Interviewer: The site on EspG, an ESX secretion-associated protein from Amycolatopsis, mixes exposed aromatic rings and greasy patches with charged side chains. How does a minibinder cover the former while accommodating the latter?

Target sequence: MPNDNGSLVLSALEFEMLWEAERLPRRHVALDVPSPGTTHTERAALIEEAWESLRARGLARGHQASGELVDMLNLFAHPRLAIDVWVWTDREIKGQAVSVGNQALLGVIDAGQVWLIPARESSLAEAAVSVAGDLGPGVGQSISIPHDVLVQADAAARGEAKALVTALEDLDVPLWQAQEVAGMLLGQEARGQFGAERAGRDGRPRRADGVVAFYDTDAGRYLFQVARNRDGRDWATITPADNQLLATRIREVADF

Starting binder: RRRRRRRRRDRRRGGFFVLFLLYKLMRLVYAAYYEIDERRDSGERRREIRSARRIFRVAIAILEEAGADPEADSVRRLLDRL

Folding the sequences together gives this model.
Amino acid sequence: MPNDNGSLVLSALEFEMLWEAERLPRRHVALDVPSPGTTHTERAALIEEAWESLRARGLARGHQASGELVDMLNLFAHPRLAIDVWVWTDREIKGQAVSVGNQALLGVIDAGQVWLIPARESSLAEAAVSVAGDLGPGVGQSISIPHDVLVQADAAARGEAKALVTALEDLDVPLWQAQEVAGMLLGQEARGQFGAERAGRDGRPRRADGVVAFYDTDAGRYLFQVARNRDGRDWATITPADNQLLATRIREVADF
Amino acid sequence: RRRRRRRRRDRRRGGFFVLFLLYKLMRLVYAAYYEIDERRDSGERRREIRSARRIFRVAIAILEEAGADPEADSVRRLLDRL
């Protein structure tokens, strides 16, 4: 029985080198990695070490990646559906969950390492959300207010919570909603967002208009999303969210 | 030395500003990046790269002004690779 994990870890150089060796098109911004080596000689030595590392792991023969690894890279190069993820904590964690038919992969870039993780097409949004890590929903309730009202109140508040409540109330947001919003927005530590792209008829990617954002506080995880209502106006929604709610909203964004 | 760097990064970043700006700025960054990928003419490609660099620098400045330094660093790394 093969390893149930099936995940691969590549260095940034191994990933970049393999991408170049397979002559794949320019990578998605979420798969961007640093390029080490400041001289031609230094880089050439690092590249040969990378090939030896791949060979030692059975991932290459000579200067040719294994068929399985090439297939994985091609999924990221030519997906039918791609969900990108960006997480900002004390460091950047980013990547894509991609699928073609029933084949799916999660690619994660963290601290100069590239993780290629098996995924299922039926739970692609959940794979993307897993990059944010596990955290339960925060405290509060779902509040929706006009996006321009929130932006205006935030500018007036200058980063102070009590001033935010006052500014929202001055813009005719009921006090109870203003207090809920201020309470849910305070103490942000981690933030992130998800977007979606699909292959178009001409092979060019088409990006969804919507974004699902999240943030974490001491109280837990929250969803932030801006969407246009039937009144033609943009509304911001802030709500406590578990990972299942994030995945549900991502799937809705990706259904275009 | 590392403690001073961490205090700058540990101060509360962005708050509400980051959430309101990020989705729009990242859409602009994505659009500029994909425009480059579709050019065939090397002269046009160079012009699009210069345009994308200008957009990225504006995005970085806005994010830094909003206190969203980690997000600005992400865009800066993309800029450095253009």

Designer: It starts with its second and fourth helices against the site. All structures and outcomes here are computational predictions, with no assay behind them. Each trial edits the parent, the best design so far. Edited residues are the binder's, and the partners they touch are the target's.

Interviewer: Imagine Phe17 to Tyr with Tyr30 to Asn. Phe17 lies against Asp154, while Tyr30 touches His28, Val29 and Arg207 and hydrogen-bonds to Asp84 and Trp86. How does predicted affinity compare?

Designer: It is comparable, and the parent stays. Tyr17 keeps a backbone hydrogen bond to Asp154, but Asn30 only grazes the target. The contacts don't explain why that loss is tolerated.

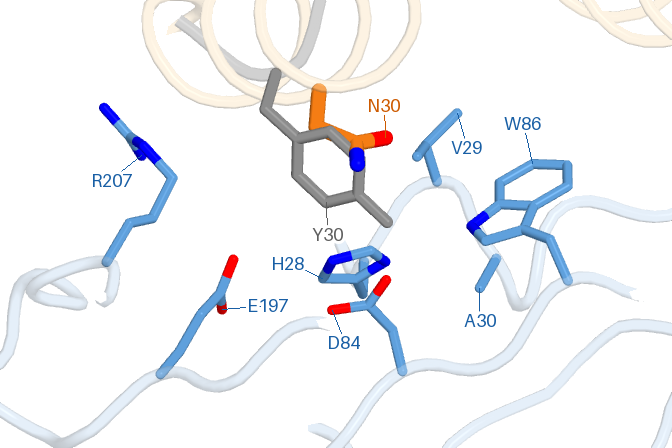
Tyr30 to Asn near Asp84 and Trp86, with the old side chain gray, the new one orange and target residues blue. Throughout, dashed lines are the polar contacts of just the one model drawn; the text counts only contacts that most of the models share.

Interviewer: True or false: Phe17 to Ala, beside Asp154, with Met26 to Phe, on Trp86, weakens predicted binding.

Designer: False, predicted binding strengthens, and both edits enter the parent. Ala17 retains the backbone bond, and Phe26 reaches Trp88 as well as Trp86. A ring plausibly suits these tryptophans, though neither edit is tested alone.

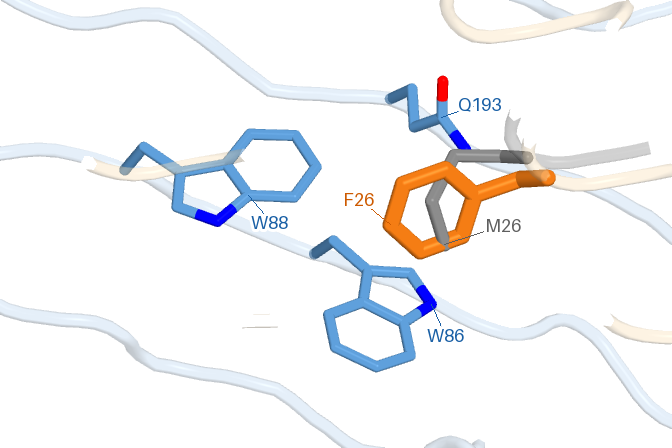
Met26 to Phe, with the target's Trp86, Trp88 and Gln193.

Interviewer: Explain what Leu19 to Thr and Ser74 to Thr do. Leu19 rests on Arg191, Tyr215 and Phe224; Ser74 touches Trp86 and hydrogen-bonds to Trp88 and Glu92.

Designer: They enhance modelled binding and are carried forward. Thr19 trades packing for hydrogen bonds to Gln188 and Arg191. Thr74 keeps serine's bonds and also packs against Trp88. Threonine offers both a hydroxyl and a methyl, which may suit these partly polar spots.

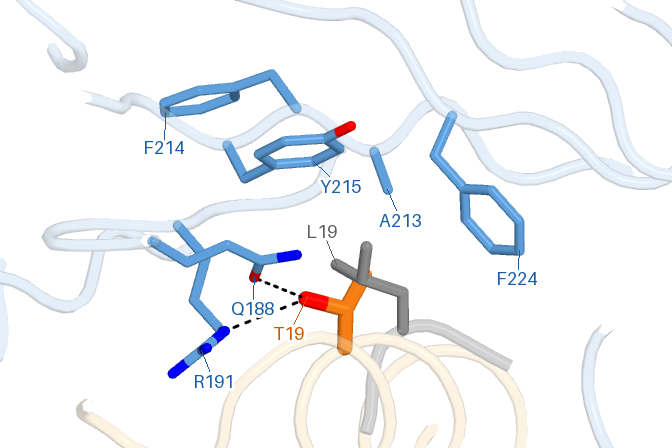
Leu19 to Thr, with the target's Gln188, Arg191, Tyr215 and Phe224.

Interviewer: Picture Phe26 to Tyr with Pro70 to Arg. Phe26 contacts Trp86, Trp88 and Gln193; Pro70 meets Asp90 and Arg91. Where does predicted affinity land?

Designer: Below the parent's. Tyr26 leaves Trp88 and hydrogen-bonds to Asp84, Arg207 and the Gly195 backbone. Arg70 approaches the like-charged Arg191, which loses its bond to the binder's Thr19. Repulsion and displaced packing may outweigh the new bonds.

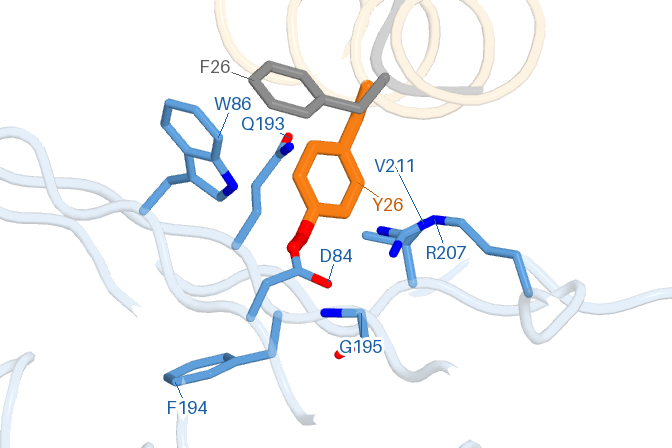
Phe26 to Tyr, with the target's Asp84, Trp86, Gly195 and Arg207.

Interviewer: Arg39 to Asp changes a loop residue with no steady partner, and Pro70 to Lys changes the one against Asp90 and Arg91. Is the binder predicted to be weaker?

Designer: Yes. Asp39 finds no partner, and Lys70 keeps proline's neighbours, but the binder's Thr19, Leu22 and Tyr23 lose contacts. Proline's rigidity may help position the fourth helix.

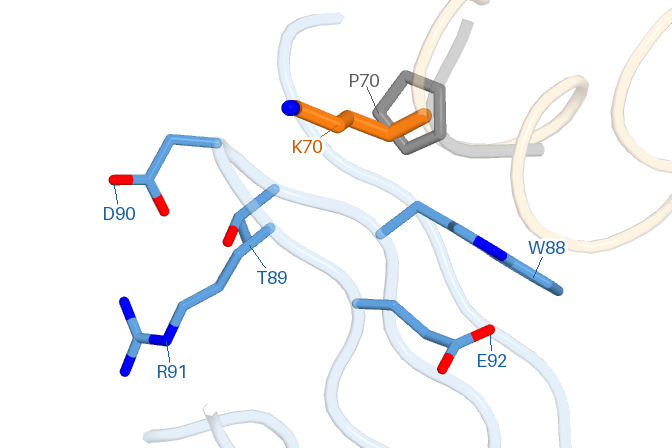
Pro70 to Lys, with the target's Asp90 and Arg91.

Interviewer: What do Arg12 to Glu and Tyr30 to Arg do? Arg12 brushes Gly187; Tyr30 touches His28, Val29 and Arg207 and bonds to Asp84.

Designer: They impair computed binding. Glu12 settles against Gly187. Arg30 forms a salt bridge with Asp84, but leaves His28 and Val29 and sits beside Arg207, whose positive charge may cancel the benefit.

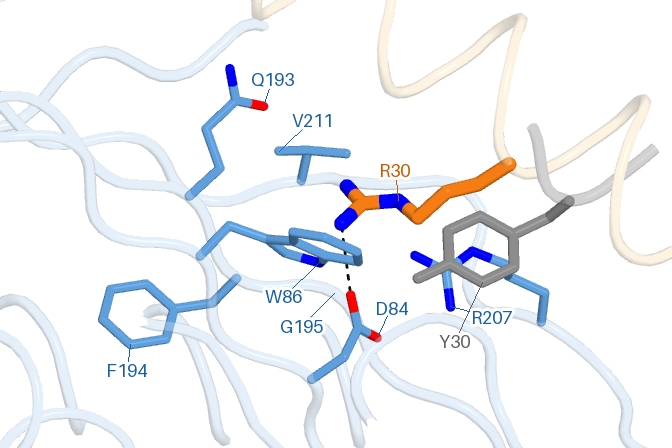
Tyr30 to Arg, with the target's Asp84 and Arg207.

Interviewer: Suppose Phe26 to Tyr, on the tryptophan pair, accompanies Tyr30 to Gln, beside His28 and Arg207. How does predicted affinity compare?

Designer: It is far lower. Tyr26 abandons both tryptophans for Arg207 and Val211, and Gln30 keeps only Arg207. Again tyrosine at 26 shifts, perhaps because its hydroxyl seeks polar surroundings.

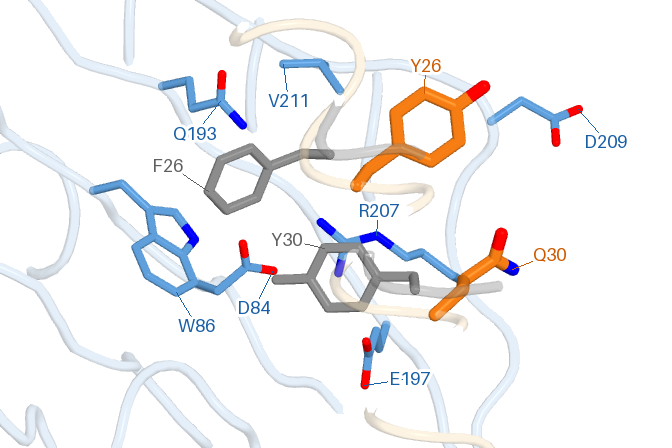
Phe26 to Tyr and Tyr30 to Gln, with the target's Trp86, Arg207 and Val211.

Interviewer: True or false: Ala17 to Tyr with Tyr30 to Glu weakens predicted binding. Ala17's backbone bonds to Asp154, and Tyr30 bonds to Asp84.

Designer: True, predicted binding drops. Tyr17 lies against Val151 and Asp154 without the backbone bond, and Glu30 touches only Arg207. Nearby Asp84 may disfavor another acid. Tyr17 was tolerated earlier, so its share is unclear.

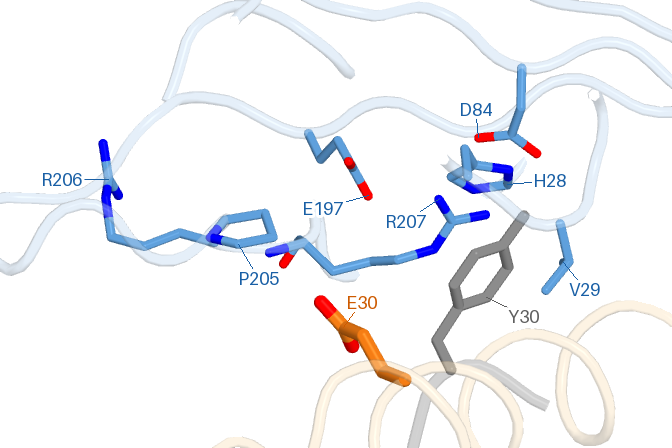
Tyr30 to Glu, with the target's His28, Asp84 and Arg207.

Interviewer: Explain the effect of Phe26 to Trp, against Trp86, Trp88 and Gln193, with Leu78 to Asn, against Val29.

Designer: Modelled binding suffers greatly. Both replacements keep their partners, so local contacts don't explain it. The binder's Thr19 and Tyr23 lose hydrogen bonds, suggesting that the larger ring shifts the helix; asparagine may also suit a greasy neighbour poorly.

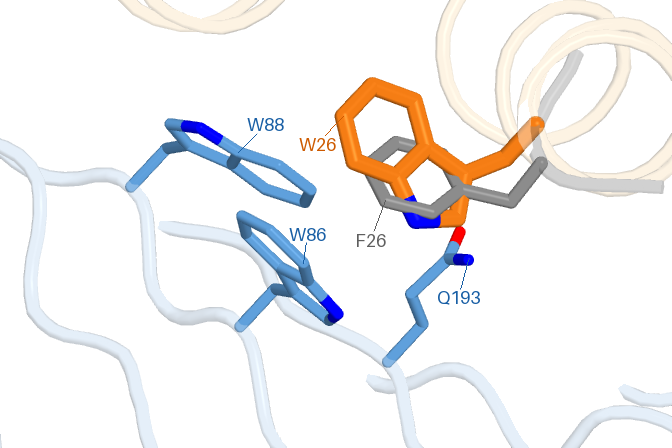
Phe26 to Trp, with the target's Trp86, Trp88 and Gln193.

Interviewer: Imagine Ala17 to Asn, Tyr33 to Met, Thr74 to Arg and Arg81 to Tyr. The originals meet, respectively, Asp154; Arg26 and Val29; the tryptophans and Glu92; and Asp32. What is the expected affinity?

Designer: Far lower, and the binder cannot be placed with confidence, so no new contacts can be trusted. Crowding at 74 or losing the Asp32 salt bridge might contribute, but that is speculation.

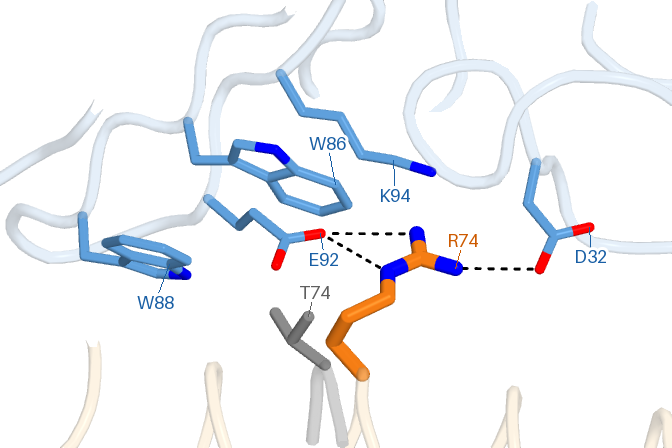
Thr74 to Arg, with the target's Trp86, Trp88 and Glu92.

Interviewer: Do Tyr34 to Phe and Glu35 to Gln weaken predicted binding? Tyr34 hydrogen-bonds to the backbone of the target's Arg27 and Val29, while Glu35 skims Arg207.

Designer: No, predicted binding barely shifts, and the parent stays. Phe34 rests on His28, and Gln35 has no steady partner. The hydroxyl and the charge appear dispensable here.

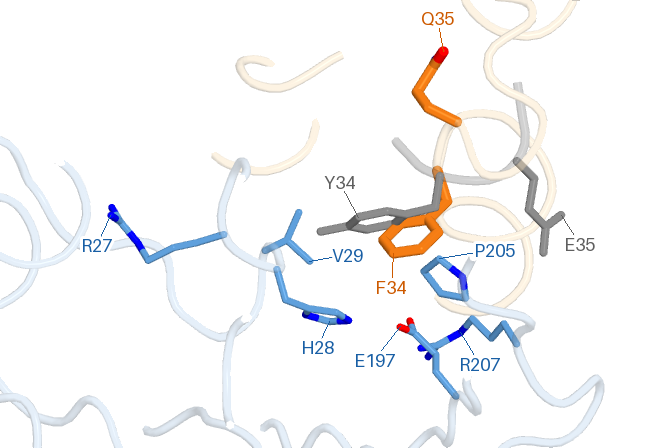
Tyr34 to Phe and Glu35 to Gln, with the target's His28, Val29 and Arg207.

Interviewer: What follows from Arg12 to Lys, only just touching Gly187, with Val18 to Ser, packed against Arg191?

Designer: Computed binding is impaired. Lys12 gains a salt bridge to Glu189, but Ser18 hardly reaches Arg191, and the binder's Tyr23 loses contacts. Valine's packing may be worth more than that ion pair.

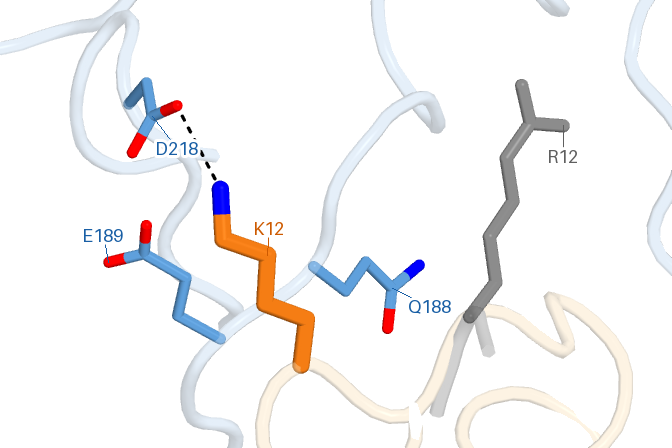
Arg12 to Lys near the target's Gln188 and Glu189, with the old binder laid onto the new pose.

Interviewer: Consider Phe16 to Arg with Lys24 to Phe. Phe16 nestles among Leu150, Leu185, Tyr215, Phe224 and Ile238; Lys24 has no steady partner. How does predicted affinity compare?

Designer: It is lower. Arg16 pairs with Asp154 and touches Leu164 and Leu185, while Phe24 finds nothing. A salt bridge probably cannot repay vacating most of that hydrophobic pocket.

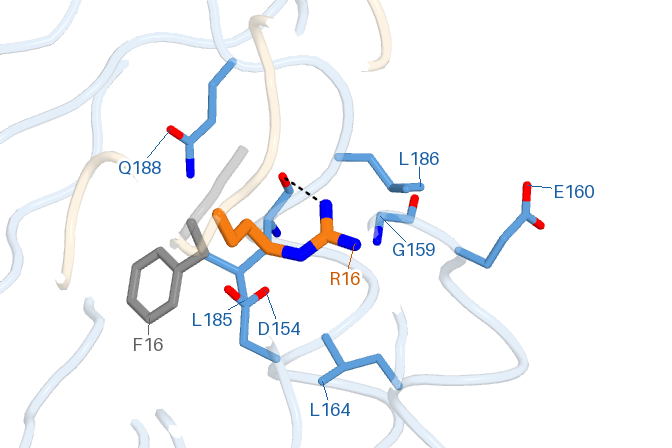
Phe16 to Arg, with the target's Asp154, Leu164 and Leu185.

Interviewer: True or false: Phe20 to Ala with Glu71 to Met weakens predicted binding. Phe20 covers Leu150, Val151 and Phe224; Glu71 touches Trp88 and forms a salt bridge with Arg191.

Designer: True, and the predicted loss is large. Ala20 scarcely reaches His147 and Val151, while Met71 touches Trp88 and Arg191 without an ion pair. Either the uncovered greasy patch or the missing charge could be responsible.

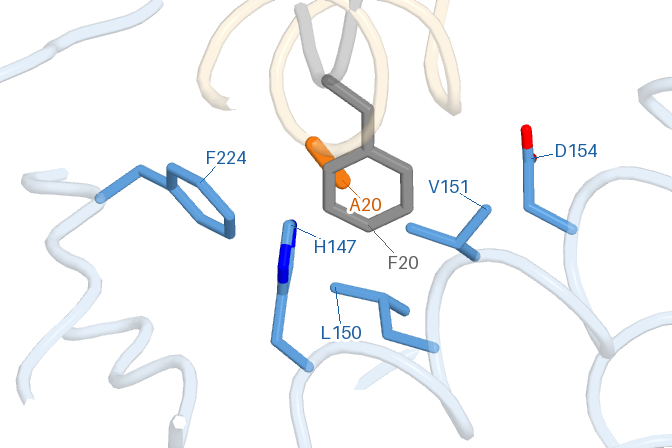
Phe20 to Ala, with the target's Leu150, Val151 and Phe224.

Interviewer: Explain Phe16 to Tyr, Tyr23 to Leu, Phe26 to Gln and Tyr30 to Phe together. The originals engage, respectively, the hydrophobic pocket, the strands around Val211 and Val226, the tryptophans, and His28, Asp84 and Arg207.

Designer: They impair modelled binding. Tyr16 loses Tyr215 and Ile238, Leu23 cannot make tyrosine's hydrogen bonds, Gln26 leaves the tryptophans to bond with Gln193, and Phe30 loses Asp84. The cost may be spread among them.

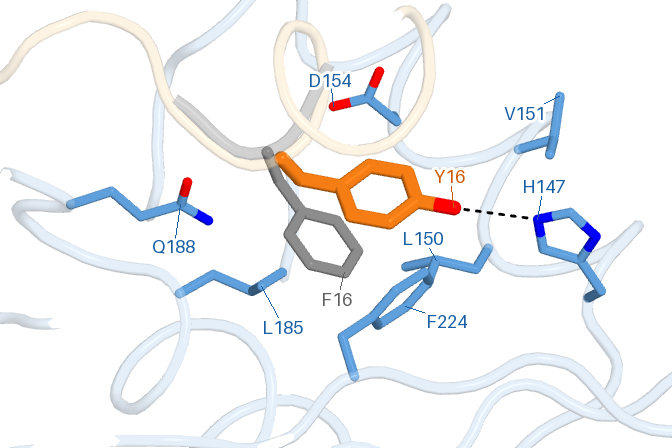
Phe16 to Tyr, with the target's Leu150, Asp154, Leu185 and Phe224.

Interviewer: Imagine Arg13 to Lys, Gly14 to Tyr, Phe20 to Leu and Val29 to Tyr. Arg13 bonds to the Thr89 and Glu189 backbones near Arg191, which Gly14 grazes. Phe20 covers Leu150, Val151 and Phe224, and the binder's Val29 brushes the target's Val29. What is the predicted affinity?

Designer: Higher, making this the new parent. Lys13 pairs with Glu160. Tyr14 hydrogen-bonds to Asp154, pairs backbones with Gly159 and packs against Ala161, Leu164 and Leu185. Leu20 still covers Val151 and Phe224, and Tyr29 rests on the target's Val29. The loop's new foothold is a plausible cause, though no edit is isolated.

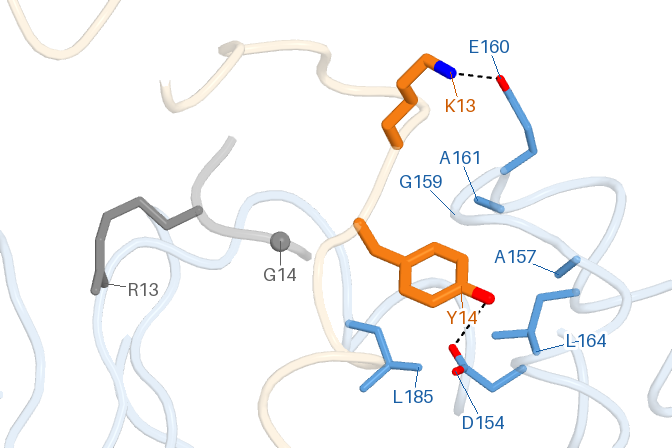
Gly14 to Tyr and Arg13 to Lys near the target's Asp154, Glu160 and Leu164, with the old binder laid onto the new pose.

Interviewer: Do Leu22 to Gln and Tyr30 to Ile weaken predicted binding? Leu22 lies against Trp88 and Arg191; Tyr30 now bonds to His28 and touches Arg207.

Designer: Yes, the predicted drop is steep. Gln22 keeps only Trp88, and Ile30 only Arg207. The binder's Gly15 and Thr19 also lose their bonds to Arg191, so leucine may help hold that arginine in place.

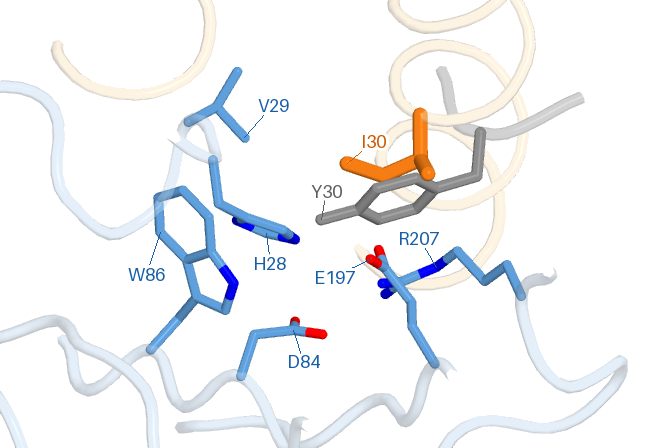
Tyr30 to Ile, with the target's His28 and Arg207.

Interviewer: What do Leu22 to Asn and Glu71 to Met do? Both originals touch Trp88 and Arg191, Glu71 with a salt bridge to the latter.

Designer: They severely impair computed binding. Asn22 bonds to Gln193 but leaves Arg191, and Met71 keeps its neighbours without the charge pairing. A loosened hold on Arg191 would fit both trials at each position.

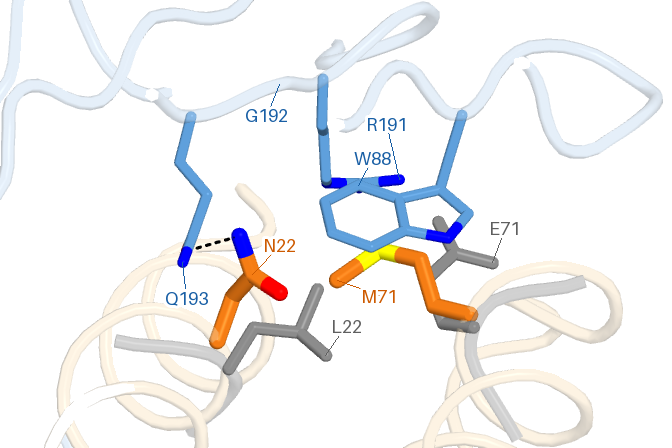
Leu22 to Asn and Glu71 to Met, with the target's Trp88, Arg191 and Gln193.

Interviewer: Which design comes out best?

Designer: The one carrying Lys13, Tyr14, Ala17, Thr19, Leu20, Phe26, Tyr29 and Thr74. It is predicted to bind far better than the start, with a confidently modelled interface.

Final binder: RRRRRRRRRDRRKYGFAVTLLLYKLFRLYYAAYYEIDERRDSGERRREIRSARRIFRVAIAILEEAGADPEADTVRRLLDRL

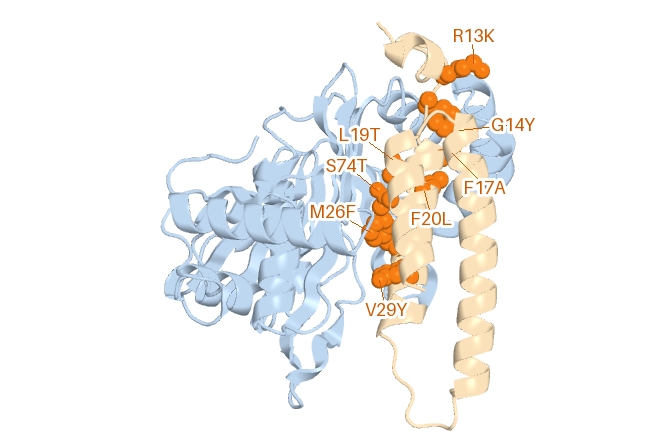
The whole final complex, with the target pale blue, the binder pale orange and side chains that differ from the start as orange spheres.

Interviewer: What does this target want from a binder?

Designer: With the caution that edits always come in groups, the predictions favor nonpolar cover along the second helix: Phe16 in the hydrophobic pocket, leucine or phenylalanine at 20, Tyr23 over the target's Val211 and Phe224, and Phe26 on its tryptophans. Around the target's Arg191, they favor packing from Val18 and Leu22, a hydroxyl from Thr19 and a negative charge from Glu71.

They also favor Tyr14 and Lys13 near the target's Asp154 and Glu160, and compact Pro70 and Thr74 on the fourth helix. Tyrosine is the safest choice at 30, although asparagine is tolerated once.

They disfavor polar replacements at 16, 18 and 22, alanine at 20, enlarging Phe26 or making it polar, and placing positive charges beside the target's arginines. A new salt bridge or hydrogen bond is not expected to help much when it costs established packing.